# Swaps in a minibinder against a TetR family regulator

A phenylalanine on one of the target's helices, flanked by valines, offers an aromatic ring amid a largely nonpolar site. The target is a TetR family transcriptional regulator from Hyphomicrobiales, and the binder is a three-helix minibinder of 64 residues. Nothing here has been assayed: all structures and effects on binding are model predictions.

Target sequence: MSPLCQPKITARDKILAAAVEISHENGAANLSLDAVAARAGVSKGGLLYHFPSKAALMRAMVETFVARVEADLEDTARNSGNLLSAFVSVTGEECAKPIPGAAGVLAAIAEDPDFLKPVKEFQRRLLDRLQAGAKSADDVLLIYLALEGLRSLRLFDLDVLSKEEQERALKAMRMRAKDCGYSYK

Starting binder: MKKPAASIELLSIAIILKDELEKAEDNGDDEDDFSEEVLKIFDIIIKWFYSSGYTAKDFIELIK

Computed backbone of the complex, before any changes:
Amino acid sequence: MSPLCQPKITARDKILAAAVEISHENGAANLSLDAVAARAGVSKGGLLYHFPSKAALMRAMVETFVARVEADLEDTARNSGNLLSAFVSVTGEECAKPIPGAAGVLAAIAEDPDFLKPVKEFQRRLLDRLQAGAKSADDVLLIYLALEGLRSLRLFDLDVLSKEEQERALKAMRMRAKDCGYSYK
Amino acid sequence: MKKPAASIELLSIAIILKDELEKAEDNGDDEDDFSEEVLKIFDIIIKWFYSSGYTAKDFIELIK
């Protein structure tokens, strides 16, 4: 293999980029495989070789997004030096905003008790990561539960906490996360 | 490349969507059989991507 060979944009990559463009322009409901193939400059058969269905194409688009967000979270953790503090900071900023797609999530939970299984698996990995090297696993557990408690109140629109009380809870969590610290560096 | 703001909630929603799309693939569903909720969630993810300053070209760069 030539040492001068550089990575090349594949037909698969062109199809994905075209699909992202069309989805942004027209919405996912109007994403058609014919339109994607035309935009990408490939035949319909060429597209179907890589993505046998619209579901397969859409899943690949989402997988790329997930991989990018996970990479960005890892960079944030590495730069912070304190993963628990980074987690509190990220989650605290989210608490000031509505949960994206909350109505759709609640409807789906009502229809399918397994709807959140992939989130459970992600949350297990996150919690394992937060505990790895933490000087106090108990502090990690308490802070995780408190943040997930805040998220649950937001998800169900349970307006129990005043804004002041929420801010005080987040401040207390930040202080405890800072005091906990990590030994993995 | 410009880095988007981290979002655990968007990641959770994207993970859910990925799983729903895998189920649709496994069932051999027609391309237009997605629920309104699935399509709305997908549109939220795409909108977030673009609002963070990325373009379709940058999407290729995210593929590893």

That phenylalanine is target F65. Every swap is made in the binder, and each mutant is built on and compared with the parent, the best design so far.

## 1. I16W/L17V/E22D

On helix 1, I16 rests on target F115 and V119, L17 on V62, and E22 on R59. Predicted affinity falls, and the starting design remains the parent.

W16 keeps target F115 but loses V119, V17 only grazes V62, and D22 forms a salt bridge with R59. Binder S7 and E9 also lose hydrogen bonds to target E94. The bulky tryptophan may displace the helix, but this mutant cannot separate the swaps.

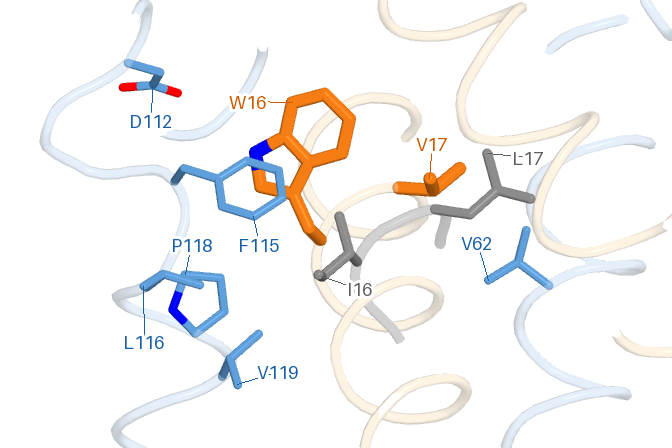
I16W and L17V near target V62, F115 and V119, with old side chains gray, new ones orange and target residues blue. Here and below, any dashes link polar atoms that lie close in one sampled model; the text counts only contacts that most of the models share.

## 2. L21V

L21, on helix 1, lies against target M58 and R59. Valine is predicted to be neutral and is not kept.

V21 retains these partners and adds target A55, while binder E20 leaves target F115. In this background a smaller nonpolar residue seems sufficient.

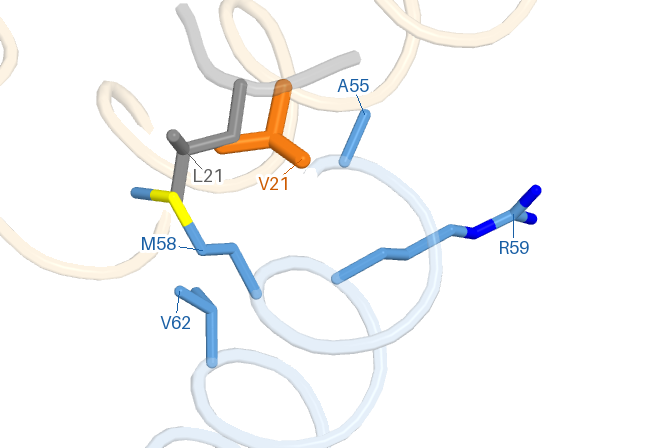
L21V among target A55, M58, R59 and V62.

## 3. A14M/I63L

A14 on helix 1 touches target F65, and I63 on helix 3 touches D13 and T64. The modelled interface improves, making this mutant the parent.

M14 extends across target F65, V66 and V69, and L63 adds L16 to its position's partners. Binder I46 now meets F65 too. Fuller burial of nonpolar surface is the likely gain, though neither swap is tested alone.

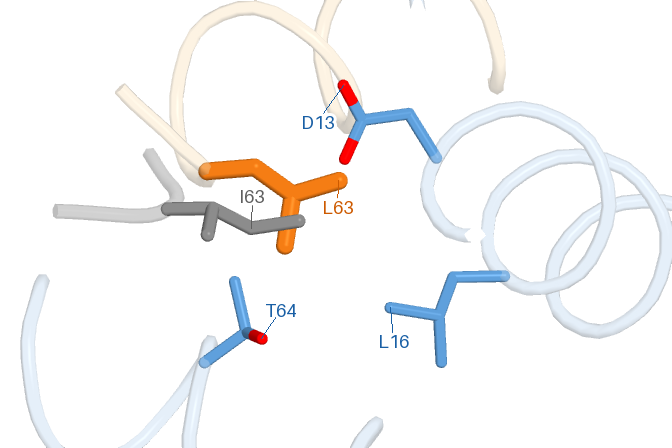
I63L beside target D13, L16 and T64.

## 4. E31D

E31, in the loop after helix 1, only brushes target K54. The mutant is expected to be a stronger binder and becomes the parent.

D31 settles against K54 and hydrogen-bonds to its backbone. The shorter side chain probably places the carboxylate where it can anchor the loop, although distant contacts also shift, including a lost salt bridge between binder E9 and target R151.

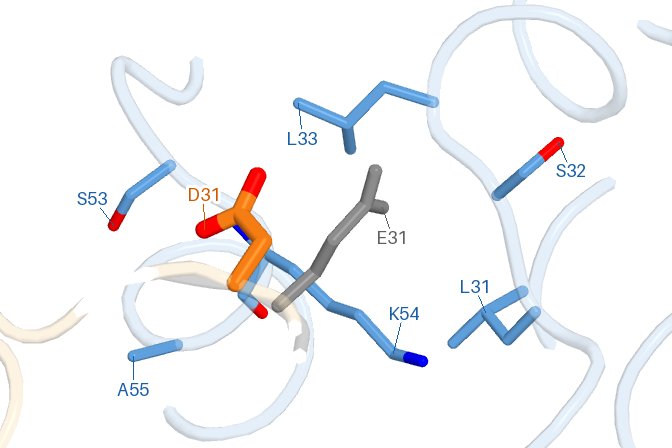
E31D near target S53, K54 and A55.

## 5. M14V/L21Y

M14 covers target F65, V66 and V69, while L21 now contacts A55, M58 and R59. Predicted affinity falls sharply, so the parent stands.

V14 gains target V62 but no longer reaches V69, and Y21 trades A55 for V62. Binder I8, I13 and I16 lose contacts as well. A short, branched residue and a large ring may together unseat helix 1; their shares of the loss are unknown.

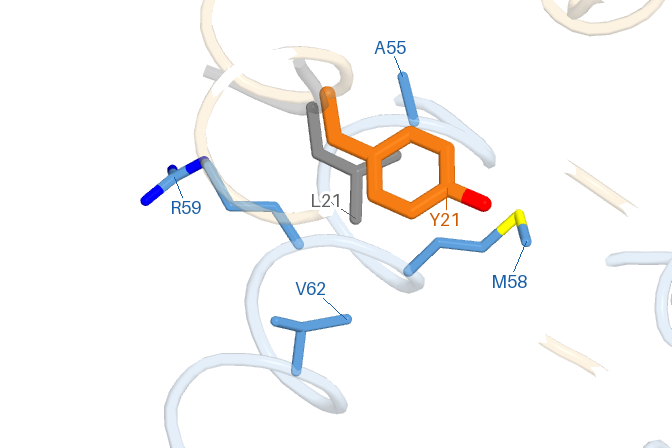
L21Y among target A55, M58, R59 and V62.

## 6. F49M

F49, on helix 2, sits against target V20 and F65. The swap is predicted to be deleterious and is dropped.

M49 holds only F65, and the adjacent binder W48 comes away from target F65 and V69. The rigid ring probably both fills this space and supports the tryptophan, which flexible methionine does less well.

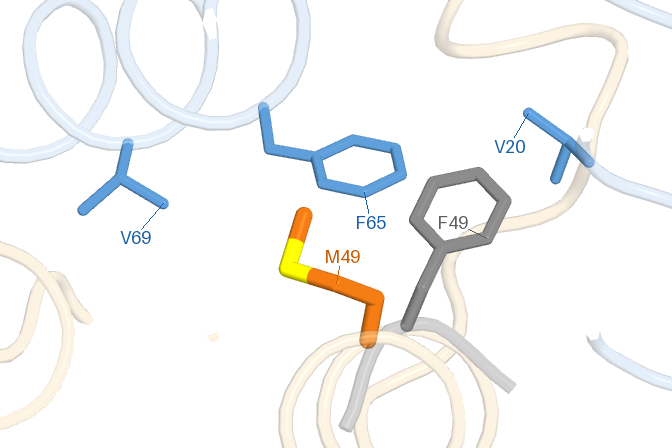
F49M with target V20, F65 and V69.

## 7. K18Q

K18 on helix 1 lies along target E63. Predicted affinity is essentially unchanged, and lysine stays.

Q18 contacts target V62 instead. The lysine makes no salt bridge with E63 in the model, which may be why its charge is dispensable.

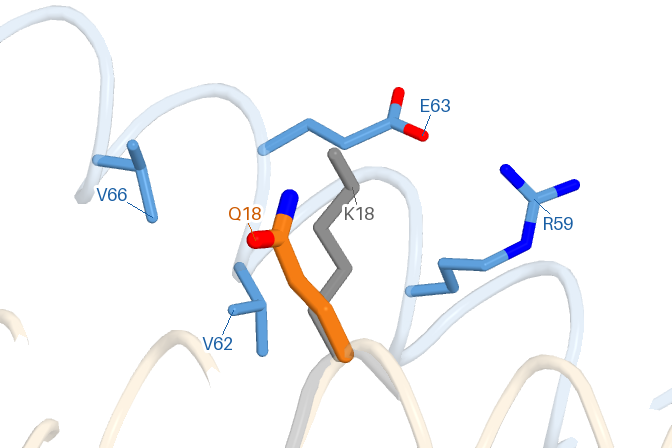
K18Q near target V62 and E63.

## 8. I44L

I44, on helix 2, touches target G101, A102 and V105, where a loop enters a helix. The modelled interface is about as good as before, and the parent is retained.

L44 keeps only G101, suggesting that the rest of this packing contributes little.

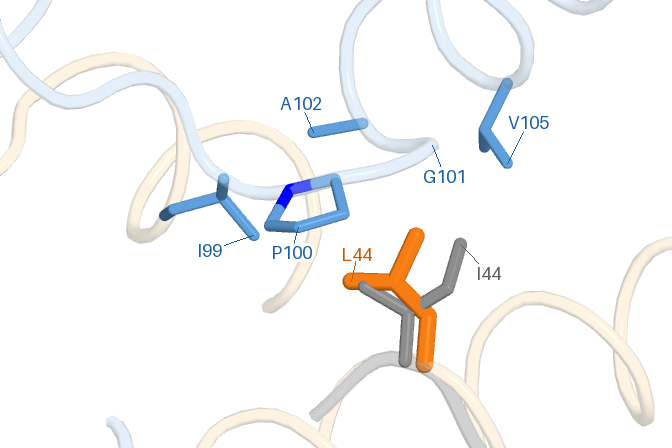
I44L beside target G101, A102 and V105.

## 9. L21V

This swap returns in a parent carrying A14M/E31D/I63L, where L21 meets target A55, M58 and R59. Predicted affinity is lower, so leucine stays.

V21 now touches only R59, and binder I13 and I16 lose target L106 and I109, respectively. In mutant 2, valine still reaches A55 and M58. Whether the shorter side chain suffices apparently depends on how the rest of the binder sits.

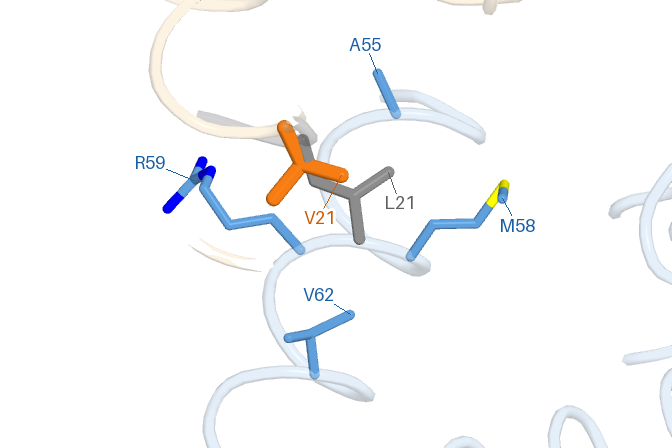
L21V with target A55, M58, R59 and V62.

## 10. A5I/E9A/I13K

A5, in the opening loop, has no lasting contact. On helix 1, E9 touches target A102 and A103 and forms a salt bridge with R154, while I13 rests on A102 and L106. This mutant is expected to be a much weaker binder and is discarded.

A9 keeps the backbone hydrogen bond to target E94 but loses the salt bridge. K13 merely skims P100 and V105, and I5 hardly reaches E93. Removing an ion pair while putting a charge by nonpolar surface could explain the loss, though no swap is isolated.

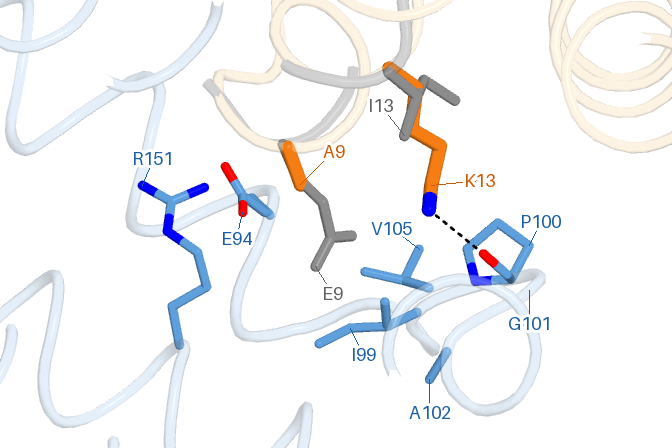
E9A and I13K near target E94, P100, A102 and V105.

## 11. L17V

L17, on helix 1, contacts target V62. Predicted affinity holds level, and the parent is unchanged.

V17 still packs against V62, with no changes elsewhere. This points to I16W or E22D as the trouble in mutant 1, although that mutant has a different parent.

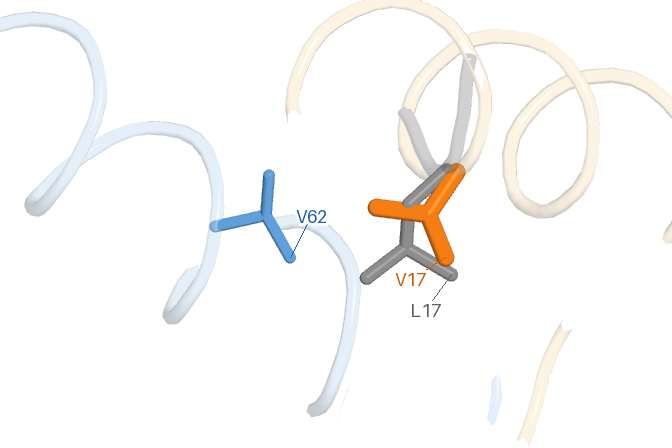
L17V against target V62.

## 12. L10F

L10, early in helix 1, leans on target loop residue I99. The modelled interface deteriorates, and the swap is set aside.

F10 moves to target P100, which binder I13 and I44 now also touch, while I8 loses target F122 and I13 loses L106. The larger ring may shift the fit toward the loop at the expense of packing on the helices.

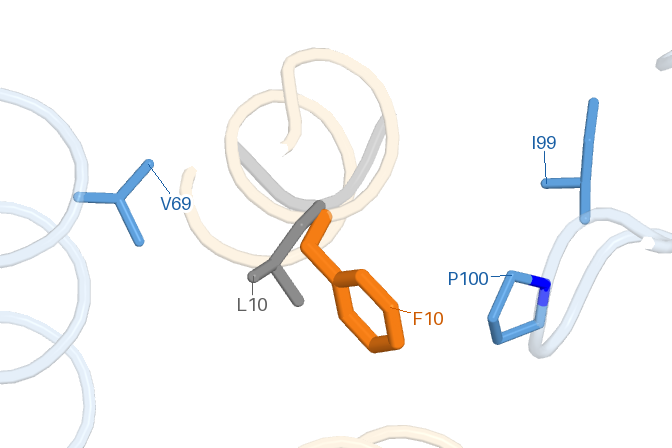
L10F near target V69, I99 and P100.

## 13. I44T/L62A

I44 contacts target G101, A102 and V105, and L62 on helix 3 lies against R68. The pair is predicted to be neutral and is not carried forward.

T44 makes only glancing contact with target P100, while A62 touches A67 and R68. Binder Y54 gains a hydrogen bond to target D72. Neither large side chain seems essential, though such gains could mask a cost.

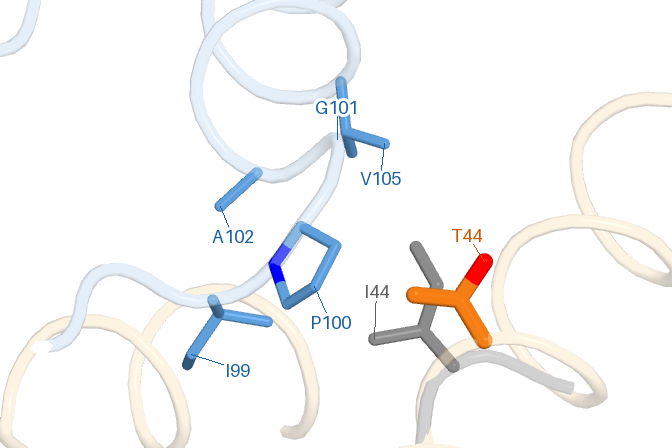
I44T beside target P100, G101, A102 and V105.

## 14. P4G/E37R/L62M

P4 in the opening loop grazes target D72, E37 on helix 2 touches I109, and L62 touches R68. Predicted affinity rises, and this mutant becomes the parent.

R37 keeps target I109 and adds F115, which binder I16 gives up. G4 and M62 have the same partners as their predecessors. Arginine's long side chain can lie favorably against an aromatic ring, but the contacts do not establish which swap is responsible.

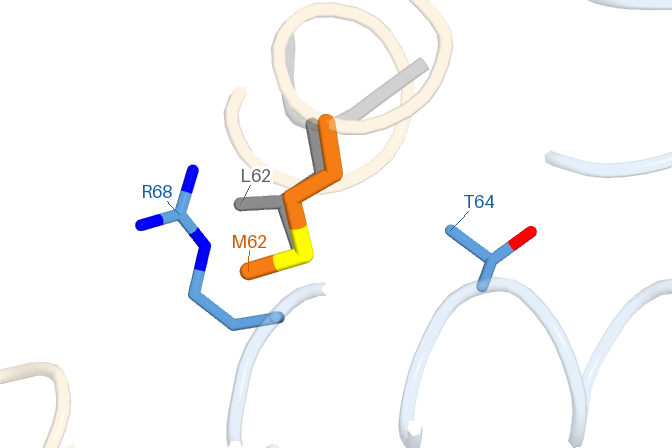
L62M near target T64 and R68.

## 15. L11V/I16R

On helix 1, L11 nestles among target V66, V69, E70 and F122, and I16 contacts I109 and V119. Predicted affinity is far lower, and the parent is kept.

V11 reaches only V69. R16 leaves the old partners for target F115 and a salt bridge with D112, and binder E9 loses its backbone hydrogen bond to target E94. The new ion pair apparently cannot repay the lost nonpolar packing, though either swap could dominate.

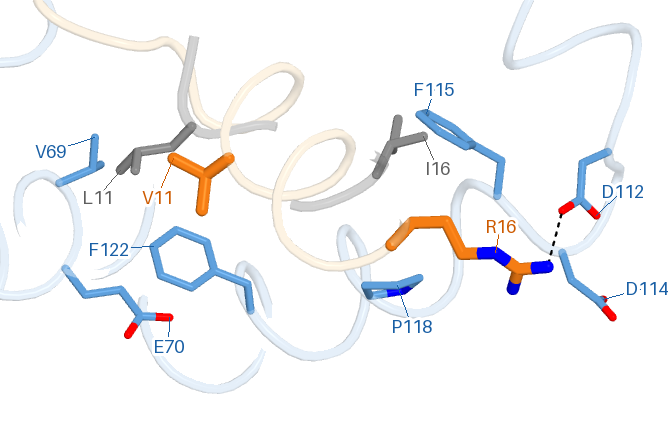
L11V and I16R with target V69, E70, D112, F115 and F122.

## The final design

The best design overall is mutant 14, which carries P4G/A14M/E31D/E37R/L62M/I63L. It is expected to be a much stronger binder than the starting design, and its interface is modelled with confidence.

Final binder: MKKGAASIELLSIMIILKDELEKAEDNGDDDDDFSERVLKIFDIIIKWFYSSGYTAKDFIEMLK

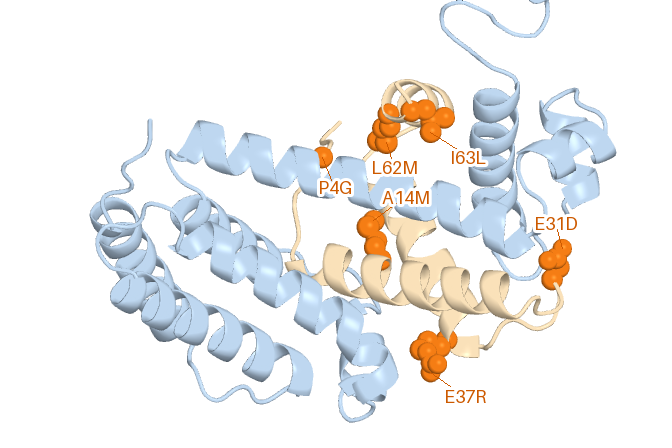
The final complex, with the target pale blue, the binder pale orange and side chains that differ from the start as orange spheres.

## What this target wants from a binder

The predictions favor broad nonpolar cover of target F65, V66 and V69, with long aliphatic side chains at binder positions 11 and 14 and an aromatic ring at 49. They also favor isoleucine at 13 and 16, facing target L106, I109 and V119, and leucine at 10 and 21. Single swaps support the choices at 10, 49 and, depending on background, 21; the others rest on combined swaps. Binder F42 and F59 also pack widely but are never varied.

Among polar contacts, the predictions favor aspartate at 31 against the backbone of target K54 and, less certainly, glutamate at 9 and arginine at 37. Positions 17, 18, 44 and 62 appear more tolerant. The changes to avoid are larger rings on helix 1, shorter side chains over the central patch, and charges in place of that helix's nonpolar contacts, even where a new salt bridge forms.